Minibinder design against an MpsC domain-containing protein

The target is the Na+-translocating membrane potential-generating system MpsC domain-containing protein from Actinomycetota.

Target sequence: MRITRAQRNSVAEKVTSLERSFYGRGPRNVKVSVSDDDPISLVVLSIDSLTVADAVLHERGHSDAVLRHHEALHEATRQDFLDAIEEIVGSPVSAYLAQVHPTTGYAVRVFVFSDLGDFDADPPSQV

Starting binder sequence: SKKEVKMKMELMMDGEEALELDIKLTVPEEAESPEEVFKKLSRALAKHFKNLFGDEDDEDPEIEADDDEYTLKFKGKDGEKEKVKIVLERN

The predicted pose of the binder on its target:
């Protein structure tokens, strides 16, 4: 199975939208990396993802609170991101993780897909 | 019937940590060993981060890998020294 450029662009747009909806602001920029090799995966990098409140907490020595908050938010919104990515890509996600880095303001989401057939072939095995 | 694979990934930019991922996966016990899962996923993650942060003109990324550690060194877009290090956690 192959993740297209159009699907990659849709992922970036959707993650931006979901972050804006859940966090009250979107990231400054979102970059997506696609791997069609085994395992098939996506990495979504959100740049400048901290809210003003996150930044204040971090700058004043409360980075643990920022990390705990984002871990809870990830758990609370996990299914929304999974549903959106699975709809765009057309395949189930077998592993999903997300983490923020308060110092850089990066947020990373990793989506690993279930075996979609033969990883050594361009199209799915049914073709 | 299932086992847990734990990994830690760090991205270093000019010797300073830019990103860290704590990774926990549950895989079928009969499908692949933790070391095989680690090798596949580490290679994929390192390649992703090189794609996201690396200079497209970098012709000589350096890989060092064994059963429980994967390191990719590459040139960043501004010429800086980048390193992704991924470690399999056995306990």
């Amino acid at each position: 199975m192959r993740i297209t450029r159009a699907q990659r662009n849709s992922v970036a747009e959707k993650v931006t939208s979901l972050e804006r909806s859940f966090y009250g602001r979107g990231p400054r920029n979102v970059k997506v990396s696609v791997s069609d090799d085994d395992p098939i995966s996506l990495v979504v990098l959100s740049i400048d993802s901290l809210t003003v409140a996150d930044a204040v907490l971090h700058e004043r020595g409360h980075s643990d609170a920022v990390l705990r908050h984002h871990e809870a938010l990830h758990e609370a919104t996990r299914q929304d991101f999974l549903d959106a990515i699975e709809e765009i890509v057309g395949s189930p996600v077998s592993a999903y993780l997300a983490q923020v880095h308060p110092t850089t303001g990066y947020a990373v989401r990793v989506f690993v897909f279930s075996d979609l057939g033969d990883f050594d072939a361009d199209p799915p095995s049914q073709v | 019937s299932k086992k847990e694979v734990k990994m830690k990934m760090e991205l270093m930019m000019d010797g300073e940590e830019a990103l860290e991922l704590d990774i926990k996966l549950t895989v079928p016990e009969e499908a692949e060993s933790p070391e095989e899962v680690f090798k596949k996923l580490s290679r994929a993650l390192a390649k992703h981060f090189k794609n996201l942060f690396g200079d497209e003109d970098d012709e000589d990324p350096e890989i060092e890998a064994d059963d429980d550690e994967y390191t990719l060194k590459f040139k960043g877009k501004d010429g800086e020294k980048e390193k992704v290090k991924i470690v399999l956690e056995r306990n």

However plausible, all structures and binding effects described here are computed, not measured.

1. L19F+L21T makes the binder less sticky toward the target, by prediction, than the starting design, which remains the current lead. Both swaps sit on the binder's second strand. Phe19 keeps target Val108 and adds Gln99 and His101, but Thr21 gives up leucine's packing against target Leu97 and Val108. Backbone hydrogen bonds to target Thr104 and Gln99 also disappear. Threonine may be too small and polar for this patch.

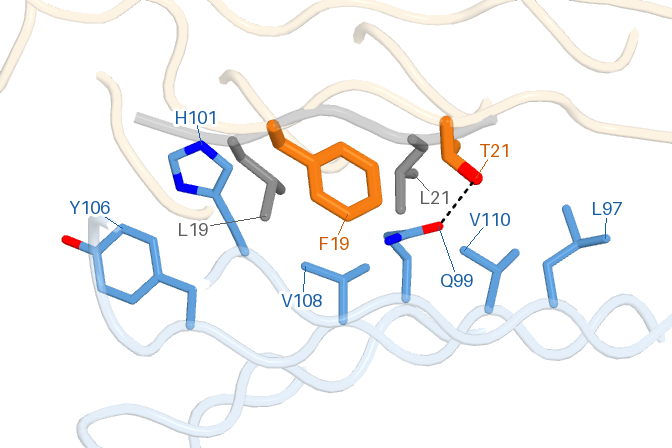
L19F+L21T, with old side chains in gray, new ones in orange and target residues, including Leu97, Gln99, His101 and Val108, in blue. The close-ups each come from a single predicted structure, whose polar contacts are dashed; only those that persist from model to model count as bonds in the text.

2. For the binder carrying K40M+L41S+N51Q+L52S, predicted association is strongly disfavored relative to the current lead. No reliable pose emerges, so only the old contacts offer clues. On the binder's first helix, Lys40 normally forms a salt bridge with target Asp38, while Leu52 covers target Lys31, Ser33, Val43 and Leu45. Removing both plausibly loosens the helix.

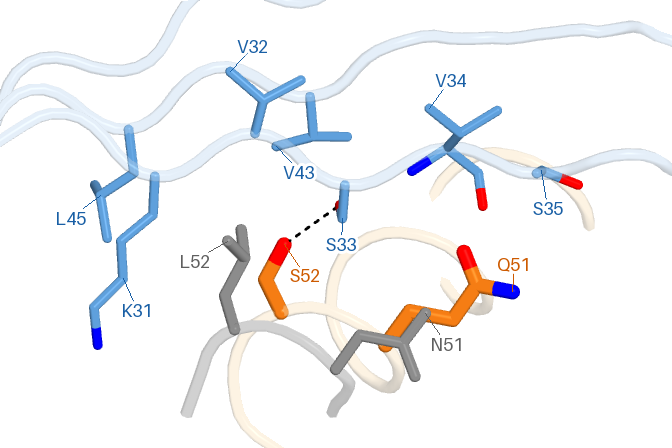
N51Q+L52S beside target Lys31, Ser33, Val43 and Leu45.

3. With D22E+N51P, predicted binding suffers badly. The pose moves, and binder position 22 loses its backbone hydrogen bond to target Gln99. Binder Asn51 only grazes target Ser33, but proline can distort a helix, which might explain why binder Leu45 and Phe49 leave target Val110 and Val108.

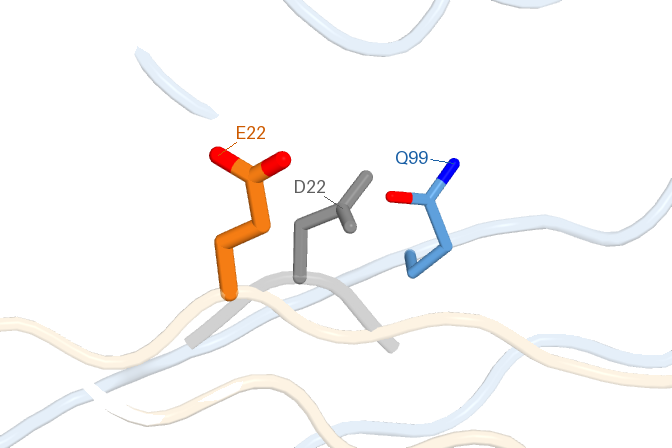
D22E beside target Gln99.

4. This round examines A18P+L52F, and modelled binding is diminished. Binder Ala18 makes backbone hydrogen bonds to target His101 and Thr104; proline, which has no amide hydrogen, keeps neither. Phe52 retains leucine's partners and adds target Val32, so suspicion falls more on the proline, though the salt bridge to target Asp38 goes too.

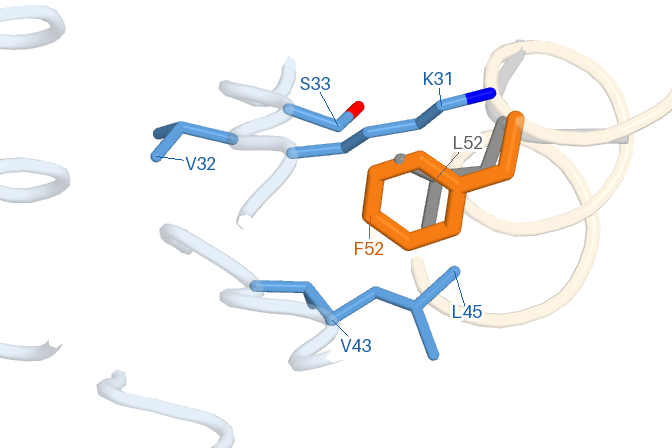
L52F among target Lys31, Val32, Ser33, Val43 and Leu45.

5. If A44W+F49W is introduced, the predicted verdict for binding is severe impairment. Trp44 reaches beyond target Pro39 to Ser41 and Val110, while Trp49 trades target Val43 and Val108 for Tyr106. The binder repositions and loses its salt bridge to target Asp38, suggesting that the helix cannot seat both bulky rings in its original orientation.

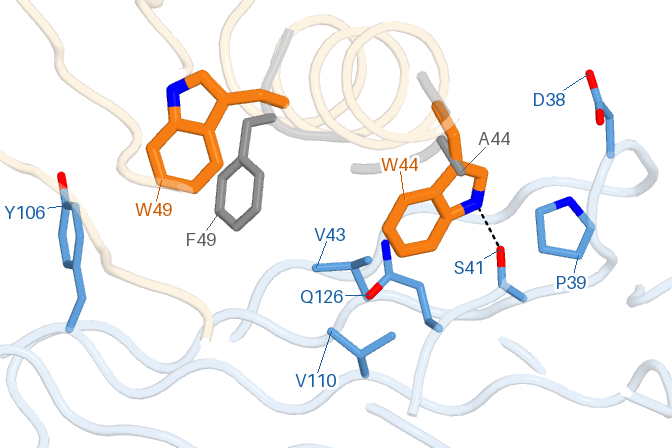
A44W+F49W with target Pro39, Ser41, Val43, Tyr106 and Val110.

6. The change is A18S+L19R+L21Y+H48Q, and the computed verdict is strongly destabilizing for binding. Gln48 preserves much of histidine's hydrogen bonding and packing around target Ser33 and Ser41. On the strand, however, Ser18 loses alanine's backbone bonds, and Arg19 and Tyr21 leave target Val108 for contacts around His101. In the altered pose, new hydrogen bonds apparently fail to offset this and the broken salt bridges to target Asp37 and Asp38.

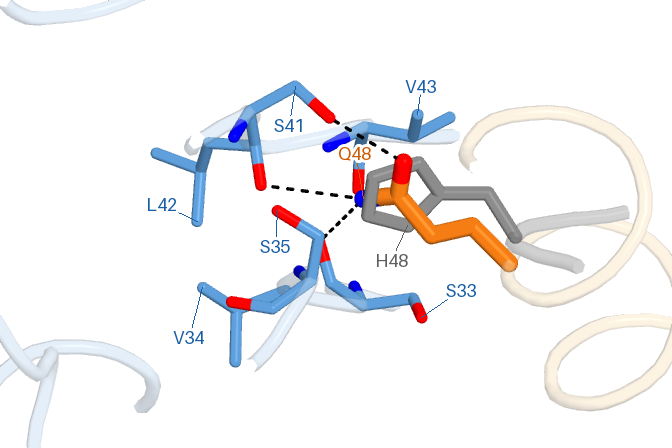
H48Q against target Ser33, Val34, Ser35, Ser41 and Val43.

7. E17R+L21N+D22L+F53L is expected to render the binder far less sticky. Arg17 stays by target His101, but Asn21 exchanges target Leu97 and Val108 for Gln99, and Leu22 loses the backbone bond to that glutamine. Leu53 merely brushes target Leu45, whereas phenylalanine rests against both it and Tyr106. Thinner hydrophobic coverage is a likely contributor.

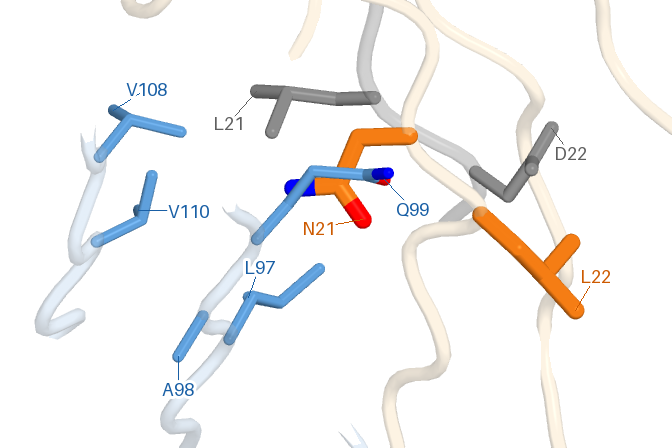
L21N+D22L near target Leu97, Gln99 and Val108.

8. For the binder carrying A18L+D22N+A44Y+F53Y, modelled association is heavily disfavored relative to the current lead. The swapped positions keep most of their partners, although Leu18 drops the backbone bond to target His101. Elsewhere, binder Leu52 lifts off target Val43 and Leu45, and the salt bridge to target Asp38 breaks. The larger side chains may be disturbing their neighbors' fit.

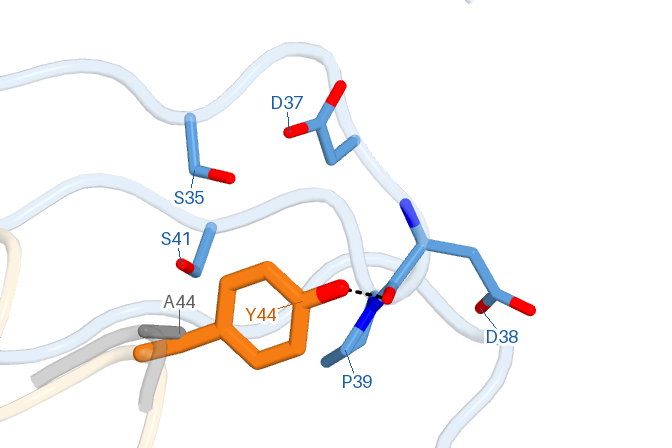
A44Y beside target Asp38, Pro39 and Ser41.

9. As for E20M+L21T+I23M+A44G, predicted binding suffers greatly. Position 20 stays peripheral and Met23 keeps target Leu97, but Thr21 turns from the hydrophobic patch to target Gln99, and Gly44 loses target Pro39. The binder shifts, gaining a salt bridge to target Asp37 while losing the one to Asp38 and backbone bonds to Gln99 and Thr104. Those backbone losses echo the first round, which shares L21T.

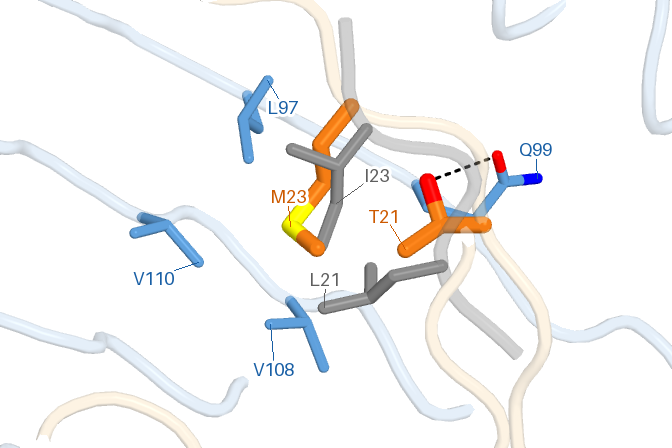
L21T+I23M with target Leu97, Gln99, Val108 and Val110.

10. This round examines M13R+A44M, and modelled binding is enhanced. On the binder's first strand, Met13 has no stable target contact, whereas Arg13 hydrogen bonds to target Tyr106. Met44 keeps alanine's contact with target Pro39 and extends to Ser41 and Val112. Its flexible chain may fill space that glycine leaves empty and rigid rings fit awkwardly, but neither swap is tested alone. Both carry forward into the new current lead.

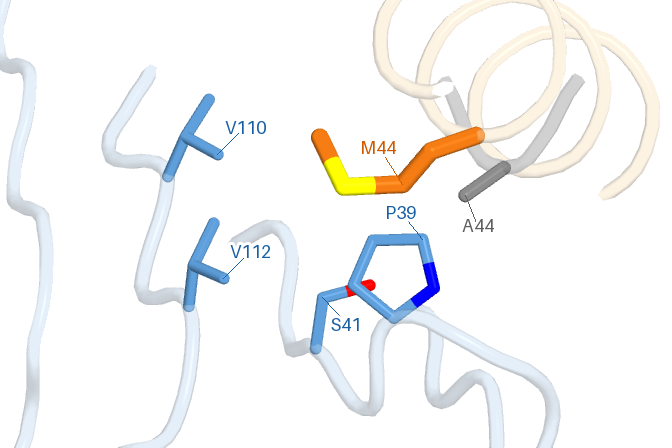
A44M among target Pro39, Ser41, Val110 and Val112.

11. If K40N+F53Y is introduced, the expected result is impaired binding. Short, neutral Asn40 cannot replace lysine's salt bridge to target Asp38. Tyr53 keeps target Leu45 but leaves Tyr106, which also loses its hydrogen bond from binder Arg13. Either the missing charge or the added hydroxyl could be responsible.

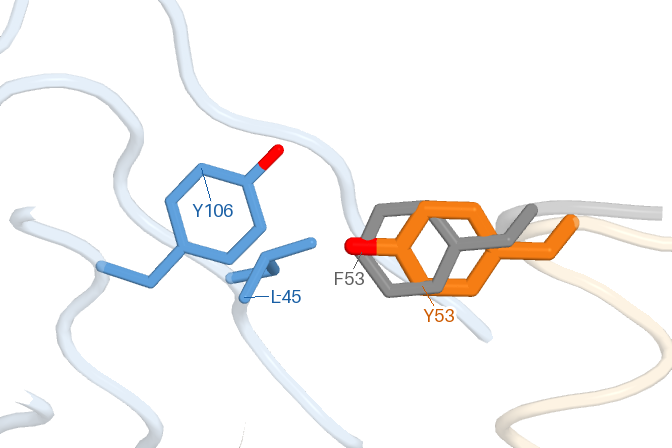
F53Y beside target Leu45 and Tyr106.

12. The change is L19R+L25F, and it is predicted to destabilize binding sharply. In the current lead, Leu19 lies against target His101, Tyr106 and Val108; arginine retains only His101. Position 25 moves from target Phe119 to Ala95 as the binder reorients, and binder Leu21 also leaves target Val108. As in round 6, a charged side chain seems poorly suited to covering that valine.

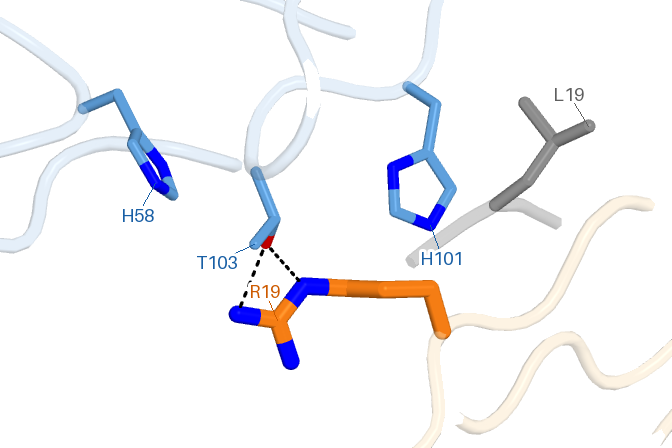
L19R near target His58, His101 and Thr103, with the old binder laid onto the new pose.

13. L19F+R43A+H48M+F49D leaves the binder far less sticky in the prediction, with no trustworthy pose. The swaps remove binder Arg43, which bonds to the backbone of target Asp38, and binder His48, which bonds to target Ser33 and Ser41. They also put a carboxylate where Phe49 meets target Val108. Burying that charge would probably be costly, though its share is unknown.

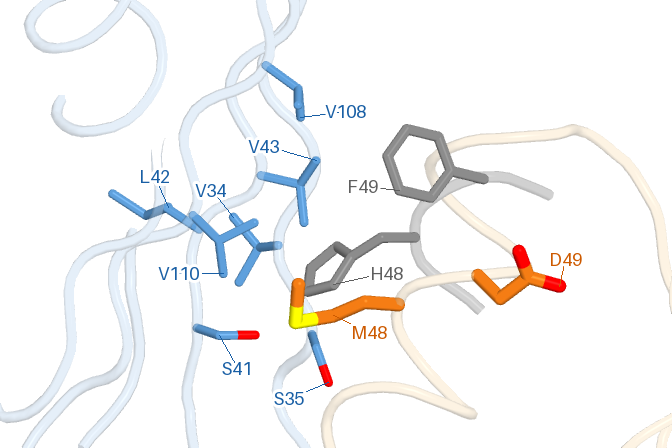
H48M+F49D with target Ser41, Val43, Val108 and Val110.

14. For the binder carrying K6R+E20A+T26I+E82M, predicted association is favored over the current lead. Binder Thr26 only skims target Asp120 and Ala121, whereas Ile26 forms a backbone-to-backbone hydrogen bond with target Asp118. Isoleucine favors extended conformations and may help align the strand with this loop. Binder positions 6 and 82 make no lasting target contact and position 20 remains marginal, so contacts cannot explain any part they play. All four swaps join the current lead.

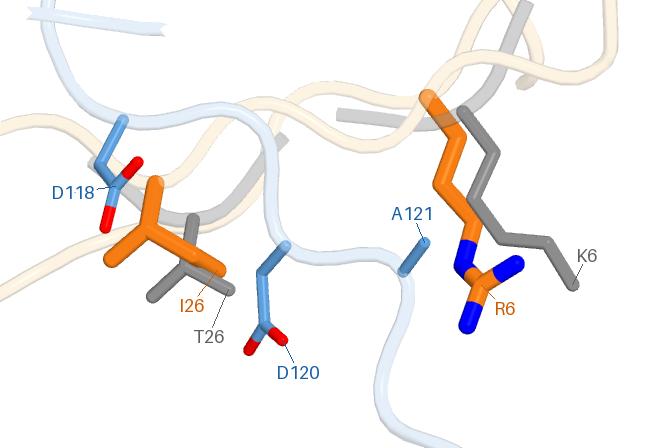
K6R+T26I, with target Asp118, Asp120 and Ala121.

15. With R13E+E17N+K24E+K47Q, computed binding suffers. Asn17 still hydrogen bonds to target His101, but Glu13 loses target Tyr106, Glu24 loses backbone pairing with target Asp120, and Gln47 loses the salt bridge to target Asp37. Stripping positive charge probably works against a site this rich in aspartates.

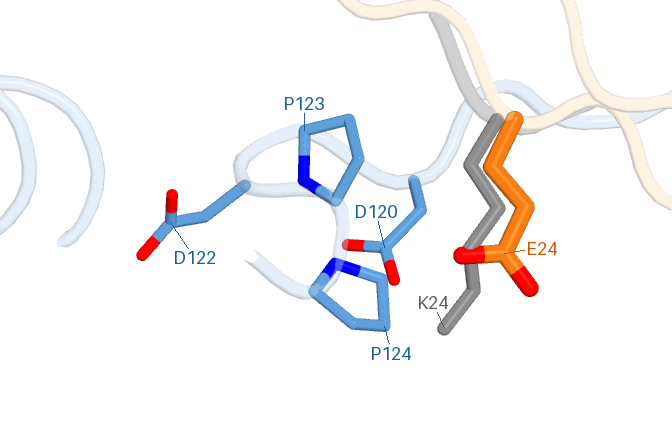
K24E beside target Asp120, Asp122, Pro123 and Pro124.

16. This round examines I23V+I26V+L45F+H48F, and modelled binding is greatly diminished. Val23 moves from target Phe119 to Leu97, and Val26 loses the bond to target Asp118, although valine also favors strands. On the helix, Phe45 packs more closely against target Val110, but Phe48 keeps only part of histidine's packing and none of its hydrogen bonds. A ring alone seems insufficient there.

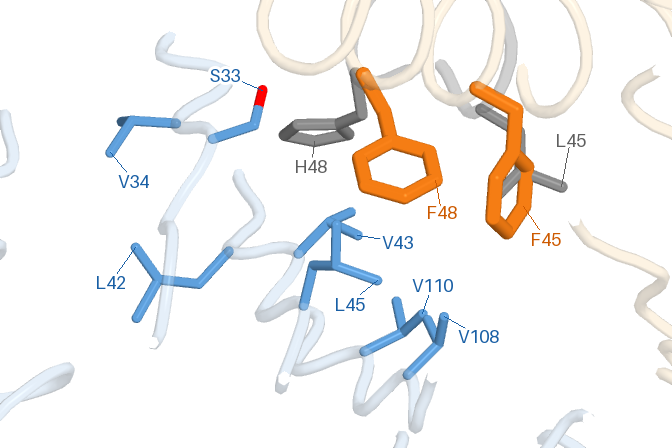
L45F+H48F against target Ser33, Val43 and Val110.

17. If R13W+L21Y+K40V+H48V is introduced, the predicted verdict is a large impairment of binding. The complex is too uncertain to assign new contacts. The replaced side chains serve target Tyr106, the Leu97 and Val108 patch, Asp38, and Ser33 and Ser41, respectively, so several anchors are probably lost together.

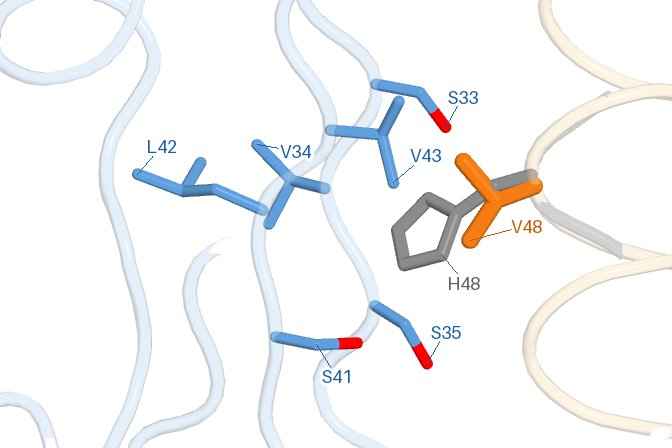
H48V near target Ser33, Ser41 and Val43, with the variant laid onto the earlier design's pose.

18. The change is A18L+I23V+L41K+L52M, and the modelled effect on binding is strongly destabilizing. Met52 retains leucine's partners, and Lys41 keeps target Phe119 while adding a salt bridge to Asp118. However, Val23 again leaves target Phe119. Leu18 loses the backbone bond to target His101 and leans on Tyr106, possibly displacing binder Arg13, whose contacts vanish. Binder Leu19 also comes off target Val108.

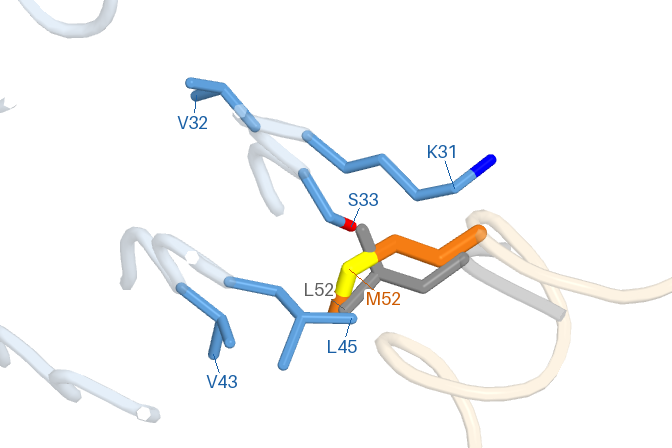
L52M among target Lys31, Ser33, Val43 and Leu45.

19. R13V+E17L+D22N+F53L is predicted to make the binder less sticky. Val13 and Leu53 both lose target Tyr106, Leu17 touches target His101 without glutamate's hydrogen bond, and Asn22 loses the backbone bond to target Gln99. Binder Leu11 and Ala18 pick up target Tyr106, apparently too little compensation when contacts with target Phe119 and Asp120 also fall away.

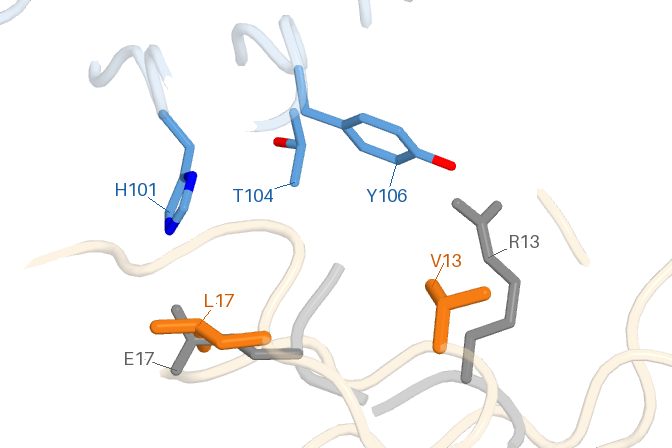
R13V+E17L near target His101, Thr104 and Tyr106.

The best design overall comes from round 14 and carries K6R+M13R+E20A+T26I+A44M+E82M. It is predicted to bind far better than the starting design, through a confidently modelled interface.

Final binder sequence: SKKEVRMKMELMRDGEEALALDIKLIVPEEAESPEEVFKKLSRMLAKHFKNLFGDEDDEDPEIEADDDEYTLKFKGKDGEKMKVKIVLERN

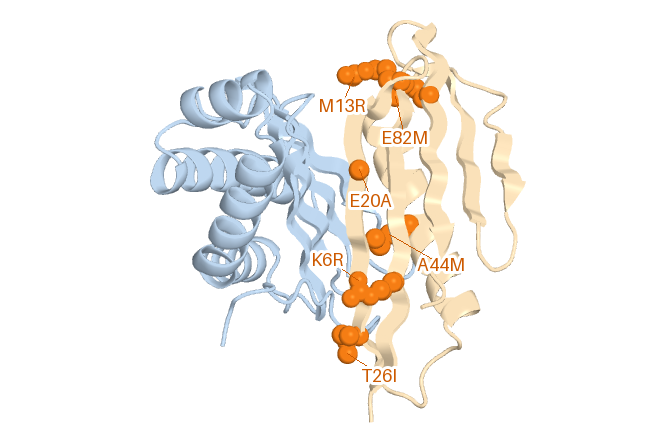
The final complex, with the target in pale blue, the binder in pale orange and side chains that differ from the start as orange spheres.

The predictions favor a binder that lays a helix and a strand across the target's sheet, though every round combines swaps, so each positional preference is an inference. On the helix, they favor His48, which both packs and hydrogen bonds around target Ser33 and Ser41. Binder Phe49, Leu52 and Phe53 supply hydrophobic cover for target Val43, Leu45, Tyr106 and Val108, and flexible Met44 reaches target Pro39 and Val112. At the rim, binder Lys40 and Lys47 pair with target Asp38 and Asp37, while Arg13 on the binder's first strand engages target Tyr106.

Along the binder's second strand, the predictions favor leucines at 19 and 21 over the patch formed by target Leu97 and Val108, and a hydrogen-bonding side chain at 17 beside target His101. Backbone bonds run from binder Ala18 to target His101 and Thr104, and from binder Asp22, Lys24 and Ile26 to target Gln99, Asp120 and Asp118, respectively. Nonpolar binder Ile23 and Leu25, with Leu41 from the helix, meet target Phe119.

Designs predicted to bind less well put polar or charged side chains at binder positions 19, 21 or 49, introduce proline at 18 or 51, place large rings or glycine at 44, replace His48 or Phe53, or remove positive charge facing the acidic loops. New contacts appear most useful when they leave the pose and its backbone hydrogen bonds intact.